Designing a minibinder for a hemerythrin-like protein

How does a small protein grip a helical surface where charged and oily side chains lie side by side? Covering nonpolar groups releases water, but covering a charge is costly unless a partner replaces that water. This is the problem posed by our target, a hemerythrin-like domain-containing protein from Betaproteobacteria.

The target sequence: MRPLRPGRAPVPSPKPLETTMNRIAEFNAEANAVTDREHEEQLRLLQALSDAVERQAAASEVASMLEALISYSEAHFMSEELLMRMKSYDDYEDHQDDHVNMLTSMQFMAVAHEAGHTALIPGKVHDVLNFITLHIATRDKRLADYLRLGN

The starting binder, a 65-residue miniprotein: DYFEENMDYLRRRLPPAEVERVEAELRRLAAEFAARRGISEEDLLNDPALFPEFVAFIRERLLAQ

Predicted complex (target, then binder):
């Protein structure tokens, strides 16, 4: 039995620019409703993790948050990579390298927590948040443009 | 659970025929992975502790290169 679909946020990254016509909004409404949701979830998990560490949450709570962050990110990145393979995306390798980099940073935080160095996590979260923001604005935008133009 | 999230992501972006092909391939890999570990596909898909290992298997078969 498959679970039901959650509500989604149809949030384009677009600027509803200029006027009544929104070329970017049309493109982004289709891609962004989904991309924004996955990015929002990753960003939310990262921020929640940093906040929990700064509030000195229990070690088991921090471990659970790290597990959730990593599992969600692995699932999302795999879906995106499958899409890229299905579309023969020409920038697949650089995009996938970013995913490896982000997962490596998340795994670093899990190892640091297990080793008792939980205080390192907020700084690393800051680094990952900056990286994923740039990733969305560059790599994910390029992919979204590719999909739009290749139809 | 995560399997369904993957399929939902792809359904929103791919034509149904392409989604069917990907789903068939992923289910074939699930069967192969489960067989290698001596478990059923149902056990695999209902056990969230196995999901990260299954993802690694998928990456090795479909995404590496």

Every structure and binding effect here comes from computation, and none from measurement. Each mutant is built on the current lead, the best design so far, and compared with it. We begin with a binder that the model cannot place reliably on the target.

What happens with glutamine in place of Tyr9, in the binder's first helix, and glycine in place of Leu14, in the following loop?

Prediction: The mutant ranks lower. Neither design docks convincingly, so contacts cannot explain the difference. The starting design stays.

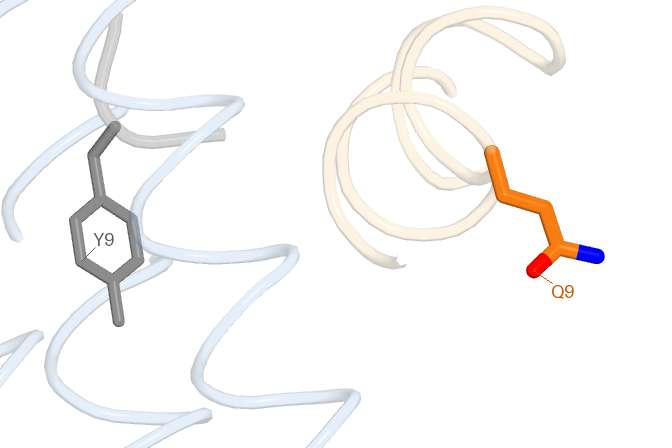
Glutamine in place of Tyr9, with the old binder laid onto the new pose; old side chains are gray, new ones orange and target residues blue, though none is near enough to draw here. Throughout, dashed lines are the polar contacts of just the one model drawn; only those that persist from model to model count as bonds in the text.

What about histidine in place of Arg13, in the first helix, with glutamine in place of Pro52, in the fourth?

Prediction: This is a large predicted gain, and the mutant becomes the current lead. A defined complex appears. His13 hydrogen-bonds to the target's Asp36 and rests on its Leu83, while Gln52 hydrogen-bonds to the target's Ser71 and lies against Glu74. Removing a proline may also steady the helix, but neither mutation can be credited alone.

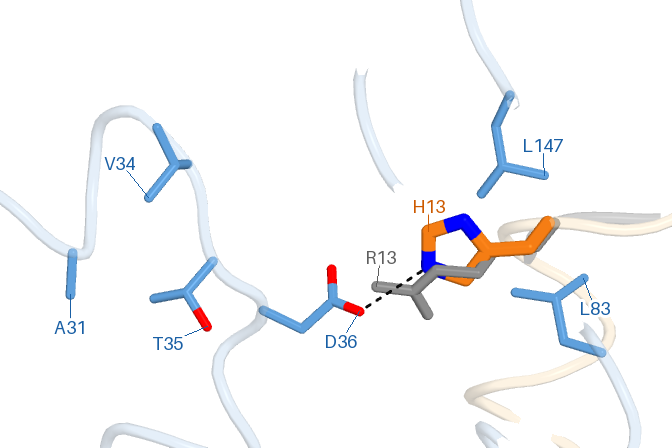
Histidine in place of Arg13, with the target's Val34, Asp36 and Leu83.

How does the fourth helix respond to aspartate in place of Pro48 and isoleucine in place of Phe51?

Prediction: The pair is predicted to diminish binding sharply and is dropped. Pro48 lies against the target's Glu67 and Phe51 grazes its Ala75, whereas the mutant has no reliable placement. Repulsion between Asp48 and Glu67 is one possible cause.

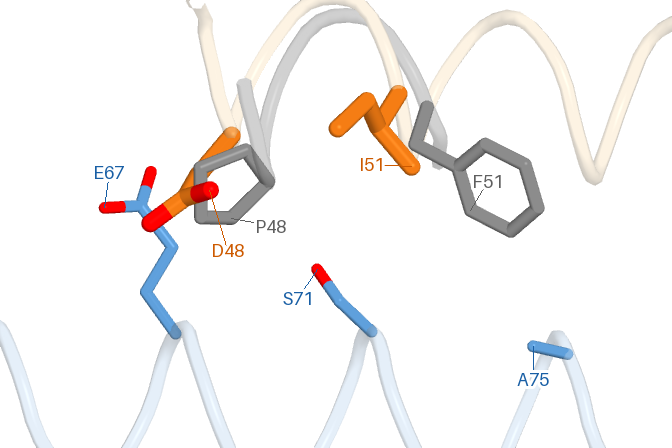
Aspartate in place of Pro48 and isoleucine in place of Phe51, laid onto the earlier pose, with the target's Glu67, Ser71 and Ala75.

What follows from glutamine in place of Asn6, in the first helix, and serine in place of Leu62, in the fourth?

Prediction: The mutant ranks far lower, and the lead stands. Asn6 sits against the target's Ala75 and Leu62 against its Leu82, but the mutant no longer docks dependably. The longer amide may fit poorly, or serine may give up useful nonpolar surface.

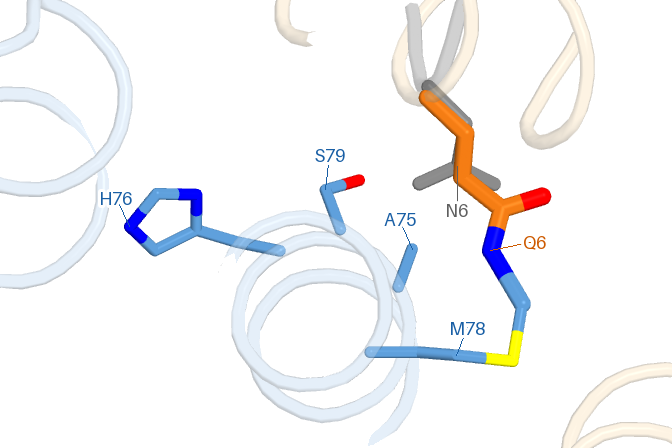
Glutamine in place of Asn6, with the target's Ala75, His76 and Ser79.

Suppose we put leucine in place of Tyr9 and, in the binder's tail, tryptophan in place of Ala64?

Prediction: This mutant is predicted to bind much worse and is discarded. Tyr9 spreads across the target's Asp36, Glu38, His76, Ser79, Glu80 and Leu83, while Ala64 only brushes its Arg85. The mutant's placement is uncertain. Leucine plausibly suits that broad, largely polar patch less well, though the bulky tryptophan could also be responsible.

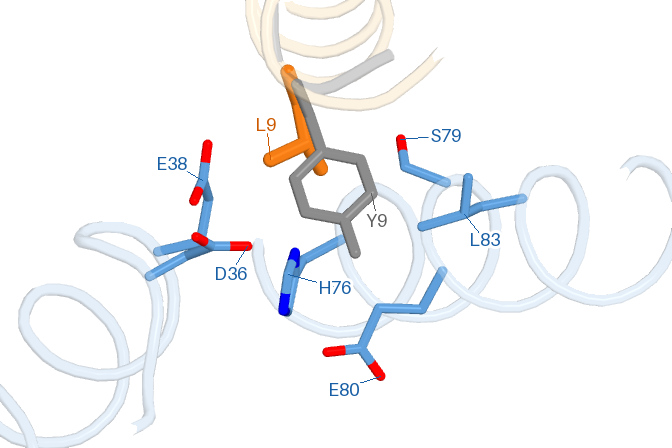
Leucine in place of Tyr9, laid onto the earlier pose, with the target's Glu38, His76, Glu80 and Leu83.

What does isoleucine in place of Glu5 do in the first helix?

Prediction: It is predicted to boost binding greatly, giving a new lead. Glu5 hardly reaches the target's Tyr72, whereas Ile5 nestles against both Tyr72 and Ala75. The binder's Asn6 gains a hydrogen bond to the Ala75 backbone, and its Arg12 a salt bridge with the target's Asp36. Trading an acid for hydrocarbon seems to help seat the helix.

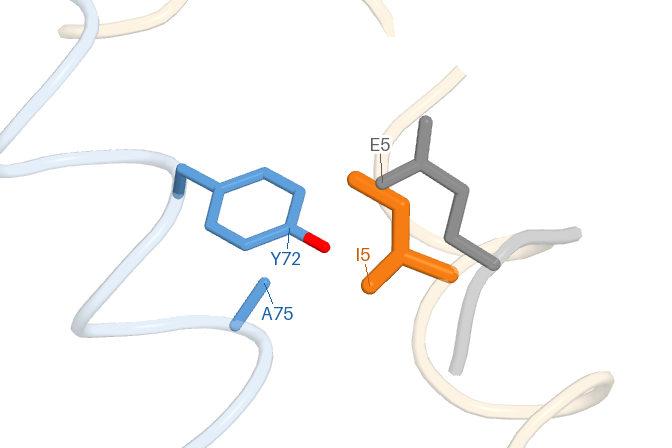
Isoleucine in place of Glu5, with the target's Tyr72 and Ala75.

How does lysine in place of Arg59 fare in the fourth helix?

Prediction: The swap is computed to be unfavorable, so arginine stays. Arg59 forms a salt bridge with the target's Glu81, which lysine scarcely contacts, and the binder's Ile5 also slips off Ala75. The charge is unchanged, so arginine's reach and broad hydrogen-bonding tip probably matter.

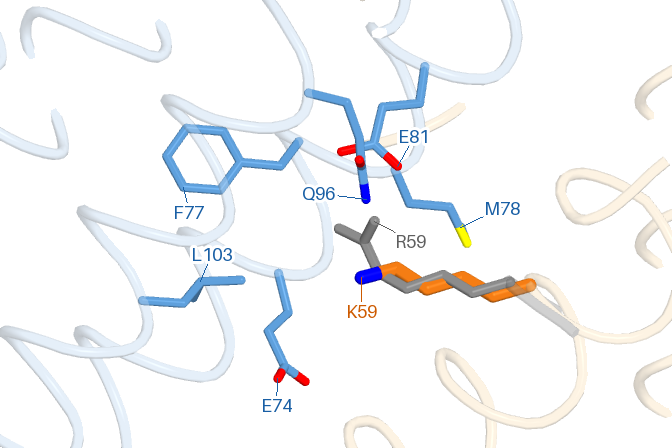
Lysine in place of Arg59, with the target's Glu74, Met78 and Glu81.

And leucine in place of Val22, in the second helix, with methionine in place of Arg59?

Prediction: We get a large predicted loss and keep the lead. Leu22 touches the target's Met86 just as valine does. Met59 lies against the target's Glu81 and Leu82 and makes a backbone hydrogen bond to Arg85, but cannot form the salt bridge. The binder shifts, gaining some packing while its Tyr2, Ile5 and Asn6 lose contacts.

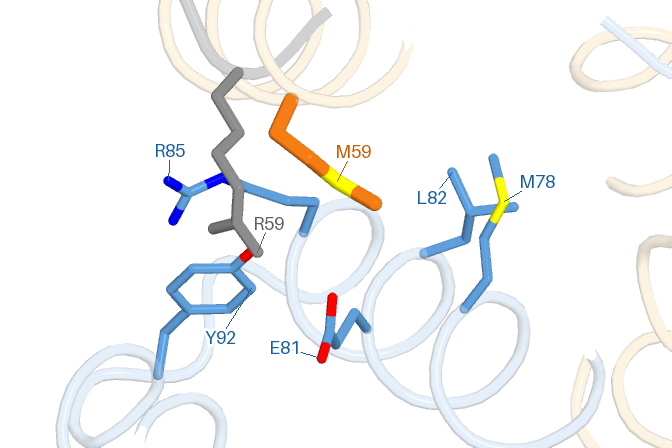
Methionine in place of Arg59, with the old binder laid onto the new pose, near the target's Glu81, Leu82 and Arg85.

What comes of serine in place of Asn6?

Prediction: The mutant ranks higher and becomes the current lead. Serine keeps the hydrogen bond to the target's Ala75 backbone and gives up asparagine's bond to Ser79. Meanwhile the binder's Tyr2 gains contact with the target's Tyr72, and its Leu10 with Ser79. A smaller side chain may let the helices settle closer, outweighing the lost bond.

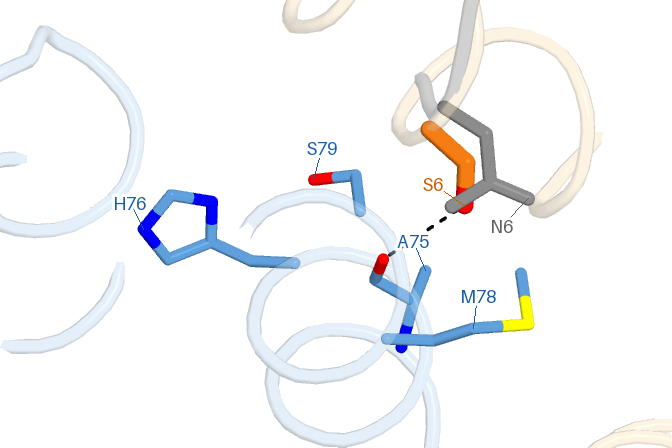
Serine in place of Asn6, with the target's Ala75, His76 and Ser79.

One helical turn along, what is the effect of lysine in place of Leu10?

Prediction: Lysine is predicted to diminish binding severely, and leucine stays. Leu10 fits against the target's Ser79, Leu82 and Leu83, but with lysine no trustworthy complex forms. Burying a charge against two leucines is the likely cost.

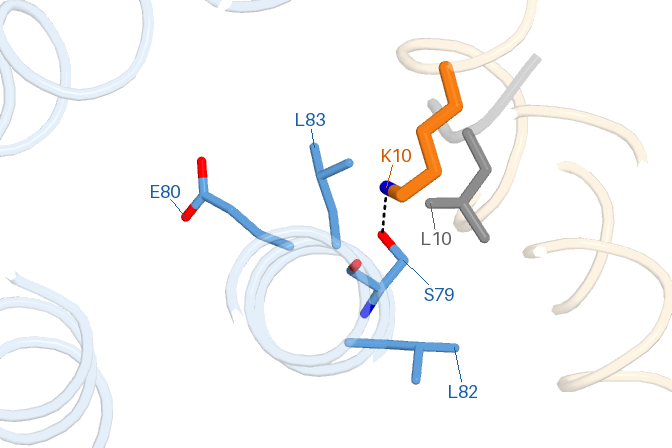
Lysine in place of Leu10, with the target's Ser79, Leu82 and Leu83.

What about tyrosine in place of Leu10, together with isoleucine in place of Leu62?

Prediction: The pair ranks far lower and is set aside. Tyr10 hydrogen-bonds to the target's Ser79 backbone but leaves both Leu82 and Leu83. Ile62 keeps Leu82 and adds Arg85. The binder's Ser6 trades the Ala75 backbone for Ser79, and its Glu18 trades the target's Met86 for a salt bridge with Lys87. The new polar links apparently cannot repay the lost packing.

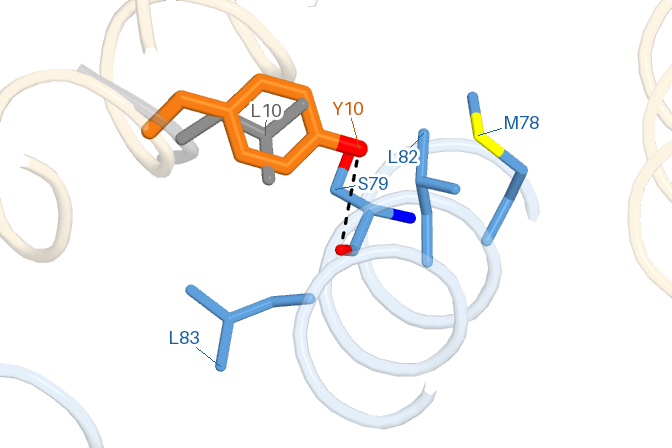
Tyrosine in place of Leu10, with the target's Ser79, Leu82 and Leu83.

How does the first helix take serine in place of Tyr9 and lysine in place of His13?

Prediction: The mutant is predicted to bind worse, so neither mutation is kept. Ser9 hydrogen-bonds to the target's Ser79 but abandons tyrosine's contacts with Glu38, His76, Glu80 and Leu83. Lys13 retains histidine's contact with Leu83 and adds the target's Val34. Losing the ring looks the likelier cause, though the pair does not isolate it.

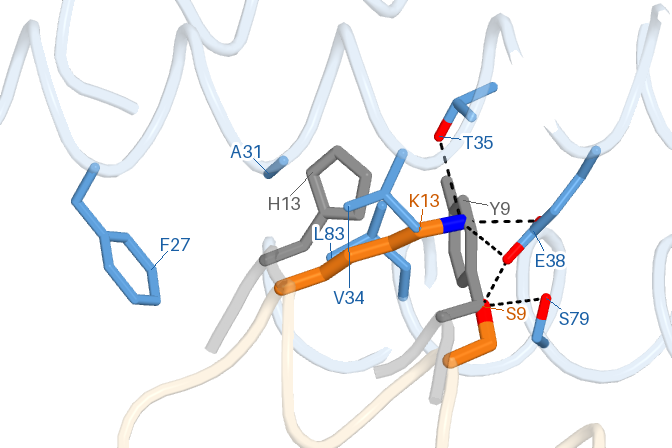
Serine in place of Tyr9 and lysine in place of His13, with the target's Val34, Glu38, Ser79 and Leu83.

What happens with lysine in place of Ile5?

Prediction: Predicted binding is about the same, and the lead stays. Lys5 keeps the target's Tyr72 but loses Ala75. Elsewhere, the binder's His13 and Leu63 gain contacts as its Leu62 loses one. Lysine's hydrocarbon stem may cover the ring while its charge stays in water, so this position need not be strictly nonpolar.

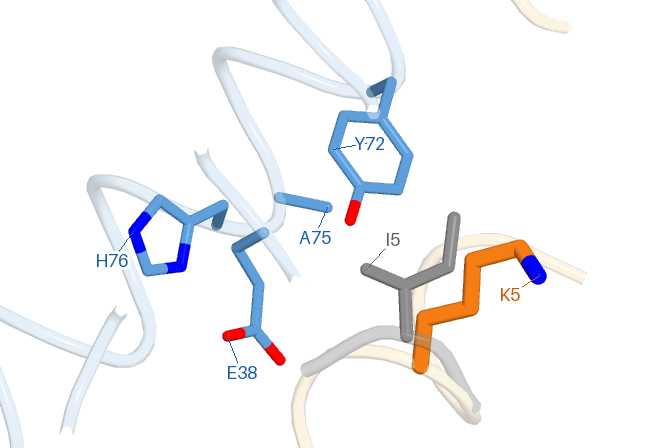
Lysine in place of Ile5, with the target's Glu38, Tyr72 and Ala75.

And phenylalanine in place of Ile5, with threonine in place of Leu26 in the second helix?

Prediction: The combination is computed to be strongly unfavorable and is dropped. Phe5 keeps the target's Tyr72 and loses Ala75, while Thr26 gives up leucine's hold on the target's Leu82. Since Lys5 loses Ala75 without a net cost, suspicion falls on the ring's bulk or the missing leucine.

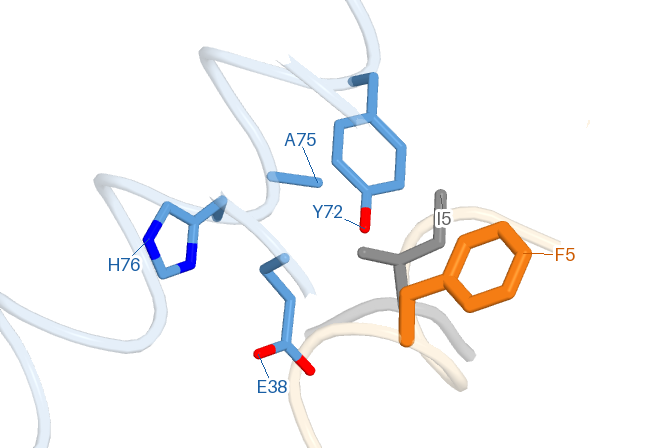
Phenylalanine in place of Ile5, with the target's Tyr72, Ala75 and His76.

What do we get from valine in place of Ile5 and, in the fourth helix, valine in place of Ile58?

Prediction: This is a predicted gain, and both mutations enter the lead. Val5 still meets the target's Tyr72 and Ala75, and Val58 still meets its Met78. The new contacts are at the binder's far end: the backbones of Leu63 and Ala64 hydrogen-bond to the target's Tyr92 and Arg85 respectively, and Gln65 rests against Glu93. Less bulk may allow a closer fit, though either valine could be responsible.

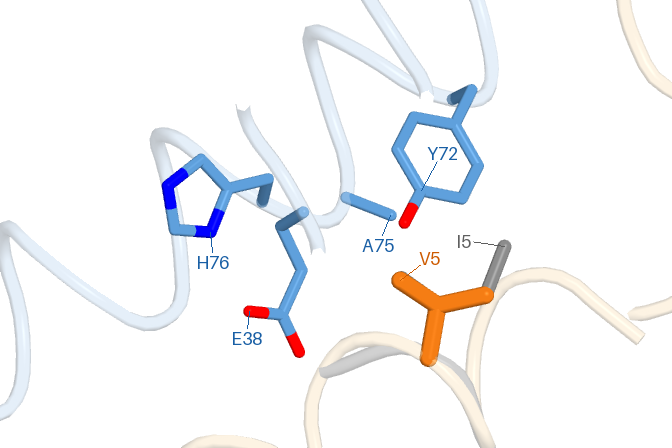
Valine in place of Ile5, with the target's Tyr72, Ala75 and His76.

How does the binder fare with phenylalanine in place of Leu26 and glutamate in place of Leu62?

Prediction: It is predicted to bind far worse, and the lead holds. Phe26 keeps the target's Leu82 and adds Met78, while Glu62, like leucine here, only skims Leu82 and Arg85. However, the binder's Leu10 loses both target leucines. The ring may crowd it, or the acid may disturb the nearby packing.

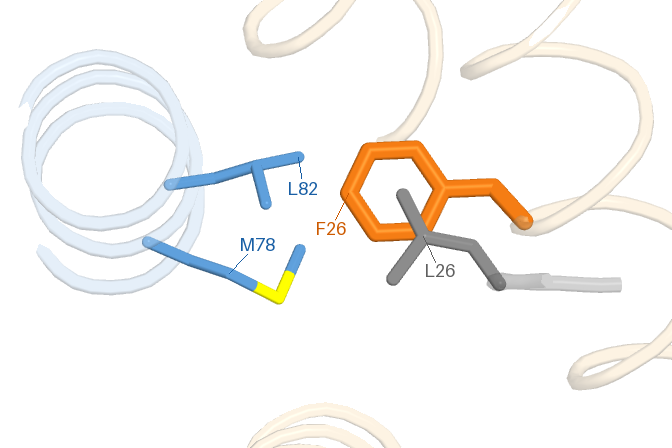
Phenylalanine in place of Leu26, with the target's Met78 and Leu82.

What does asparagine in place of Phe51 do in the fourth helix?

Prediction: The mutant ranks lower, so phenylalanine stays. Its ring covers the target's Ala75, whereas asparagine just grazes Ala75 and Ser71. The binder's Arg59 loses a salt bridge that it makes with the target's Glu74 in the current lead, and Leu63 and Ala64 lose backbone bonds to Tyr92 and Arg85. The ring may help position the whole helix.

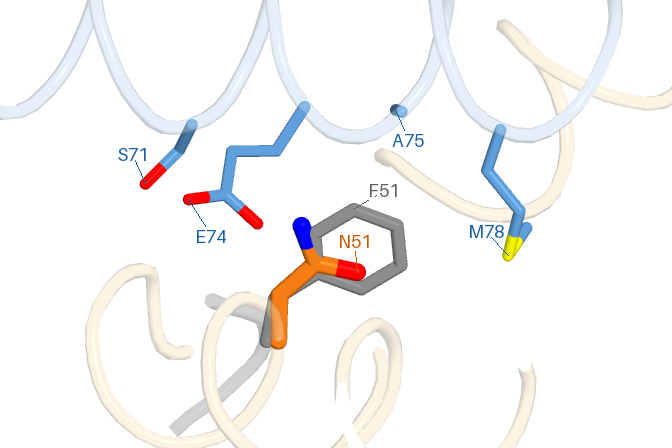
Asparagine in place of Phe51, with the target's Ser71, Ala75 and Met78.

What follows from isoleucine in place of Leu10 and asparagine in place of Arg59?

Prediction: The result is a predicted loss, and neither is kept. Ile10 retains only the target's Leu83, losing Ser79 and Leu82. Asn59 hydrogen-bonds to the target's Arg85 but forfeits the salt bridges with Glu74 and Glu81. The binder shifts, pulling its Tyr2 and Val5 off the target's Tyr72. Either mutation could contribute.

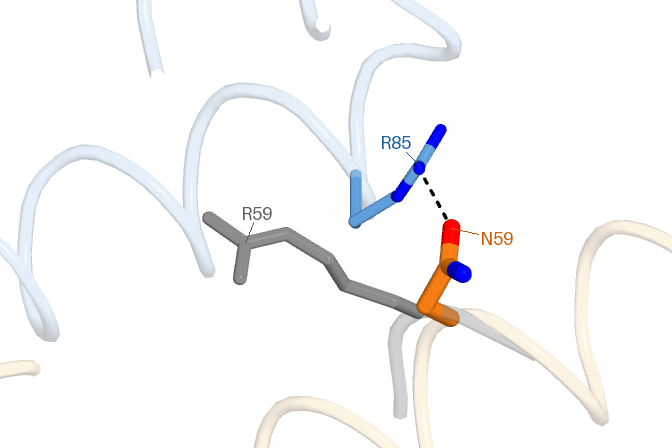
Asparagine in place of Arg59, with the old binder laid onto the new pose, near the target's Arg85.

The best design overall therefore carries Val5, Ser6, His13, Gln52 and Val58. It ranks far higher than the start, and its interface is modelled with confidence.

Its sequence: DYFEVSMDYLRRHLPPAEVERVEAELRRLAAEFAARRGISEEDLLNDPALFQEFVAFVRERLLAQ

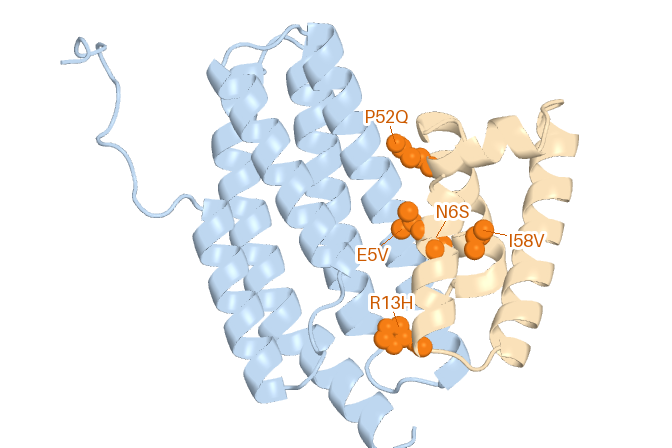
The final complex, with the target pale blue, the binder pale orange and side chains that differ from the start as orange spheres.

So what does this target want? The predictions favor nonpolar cover along the target helix bearing Ala75, Met78, Leu82 and Leu83, with polar partners alongside. In the binder's first helix, they favor leucine at position 10 against the two target leucines, tyrosine at 9 across the patch around His76, and a small hydrogen-bond donor at 6 for the Ala75 backbone. Position 5 suits valine or isoleucine against the target's Tyr72 and tolerates lysine. His13, which arrives together with Gln52, rests on the target's Leu83.

In the fourth helix, the predictions favor phenylalanine at 51 over the target's Ala75, glutamine at 52 bonding to Ser71, compact nonpolar residues at 55 and 58 against Met78, and arginine at 59 between Glu74 and Glu81. The binder's Leu26 adds cover for the target's Leu82.

They argue against glutamate at position 5, and against lysine at 10 or 59 and asparagine at 51. Replacing Tyr9, Leu26 or Leu62 also ranks lower each time, though always alongside another mutation. Above all, they discourage gaining a hydrogen bond at the expense of packing on the target's leucines.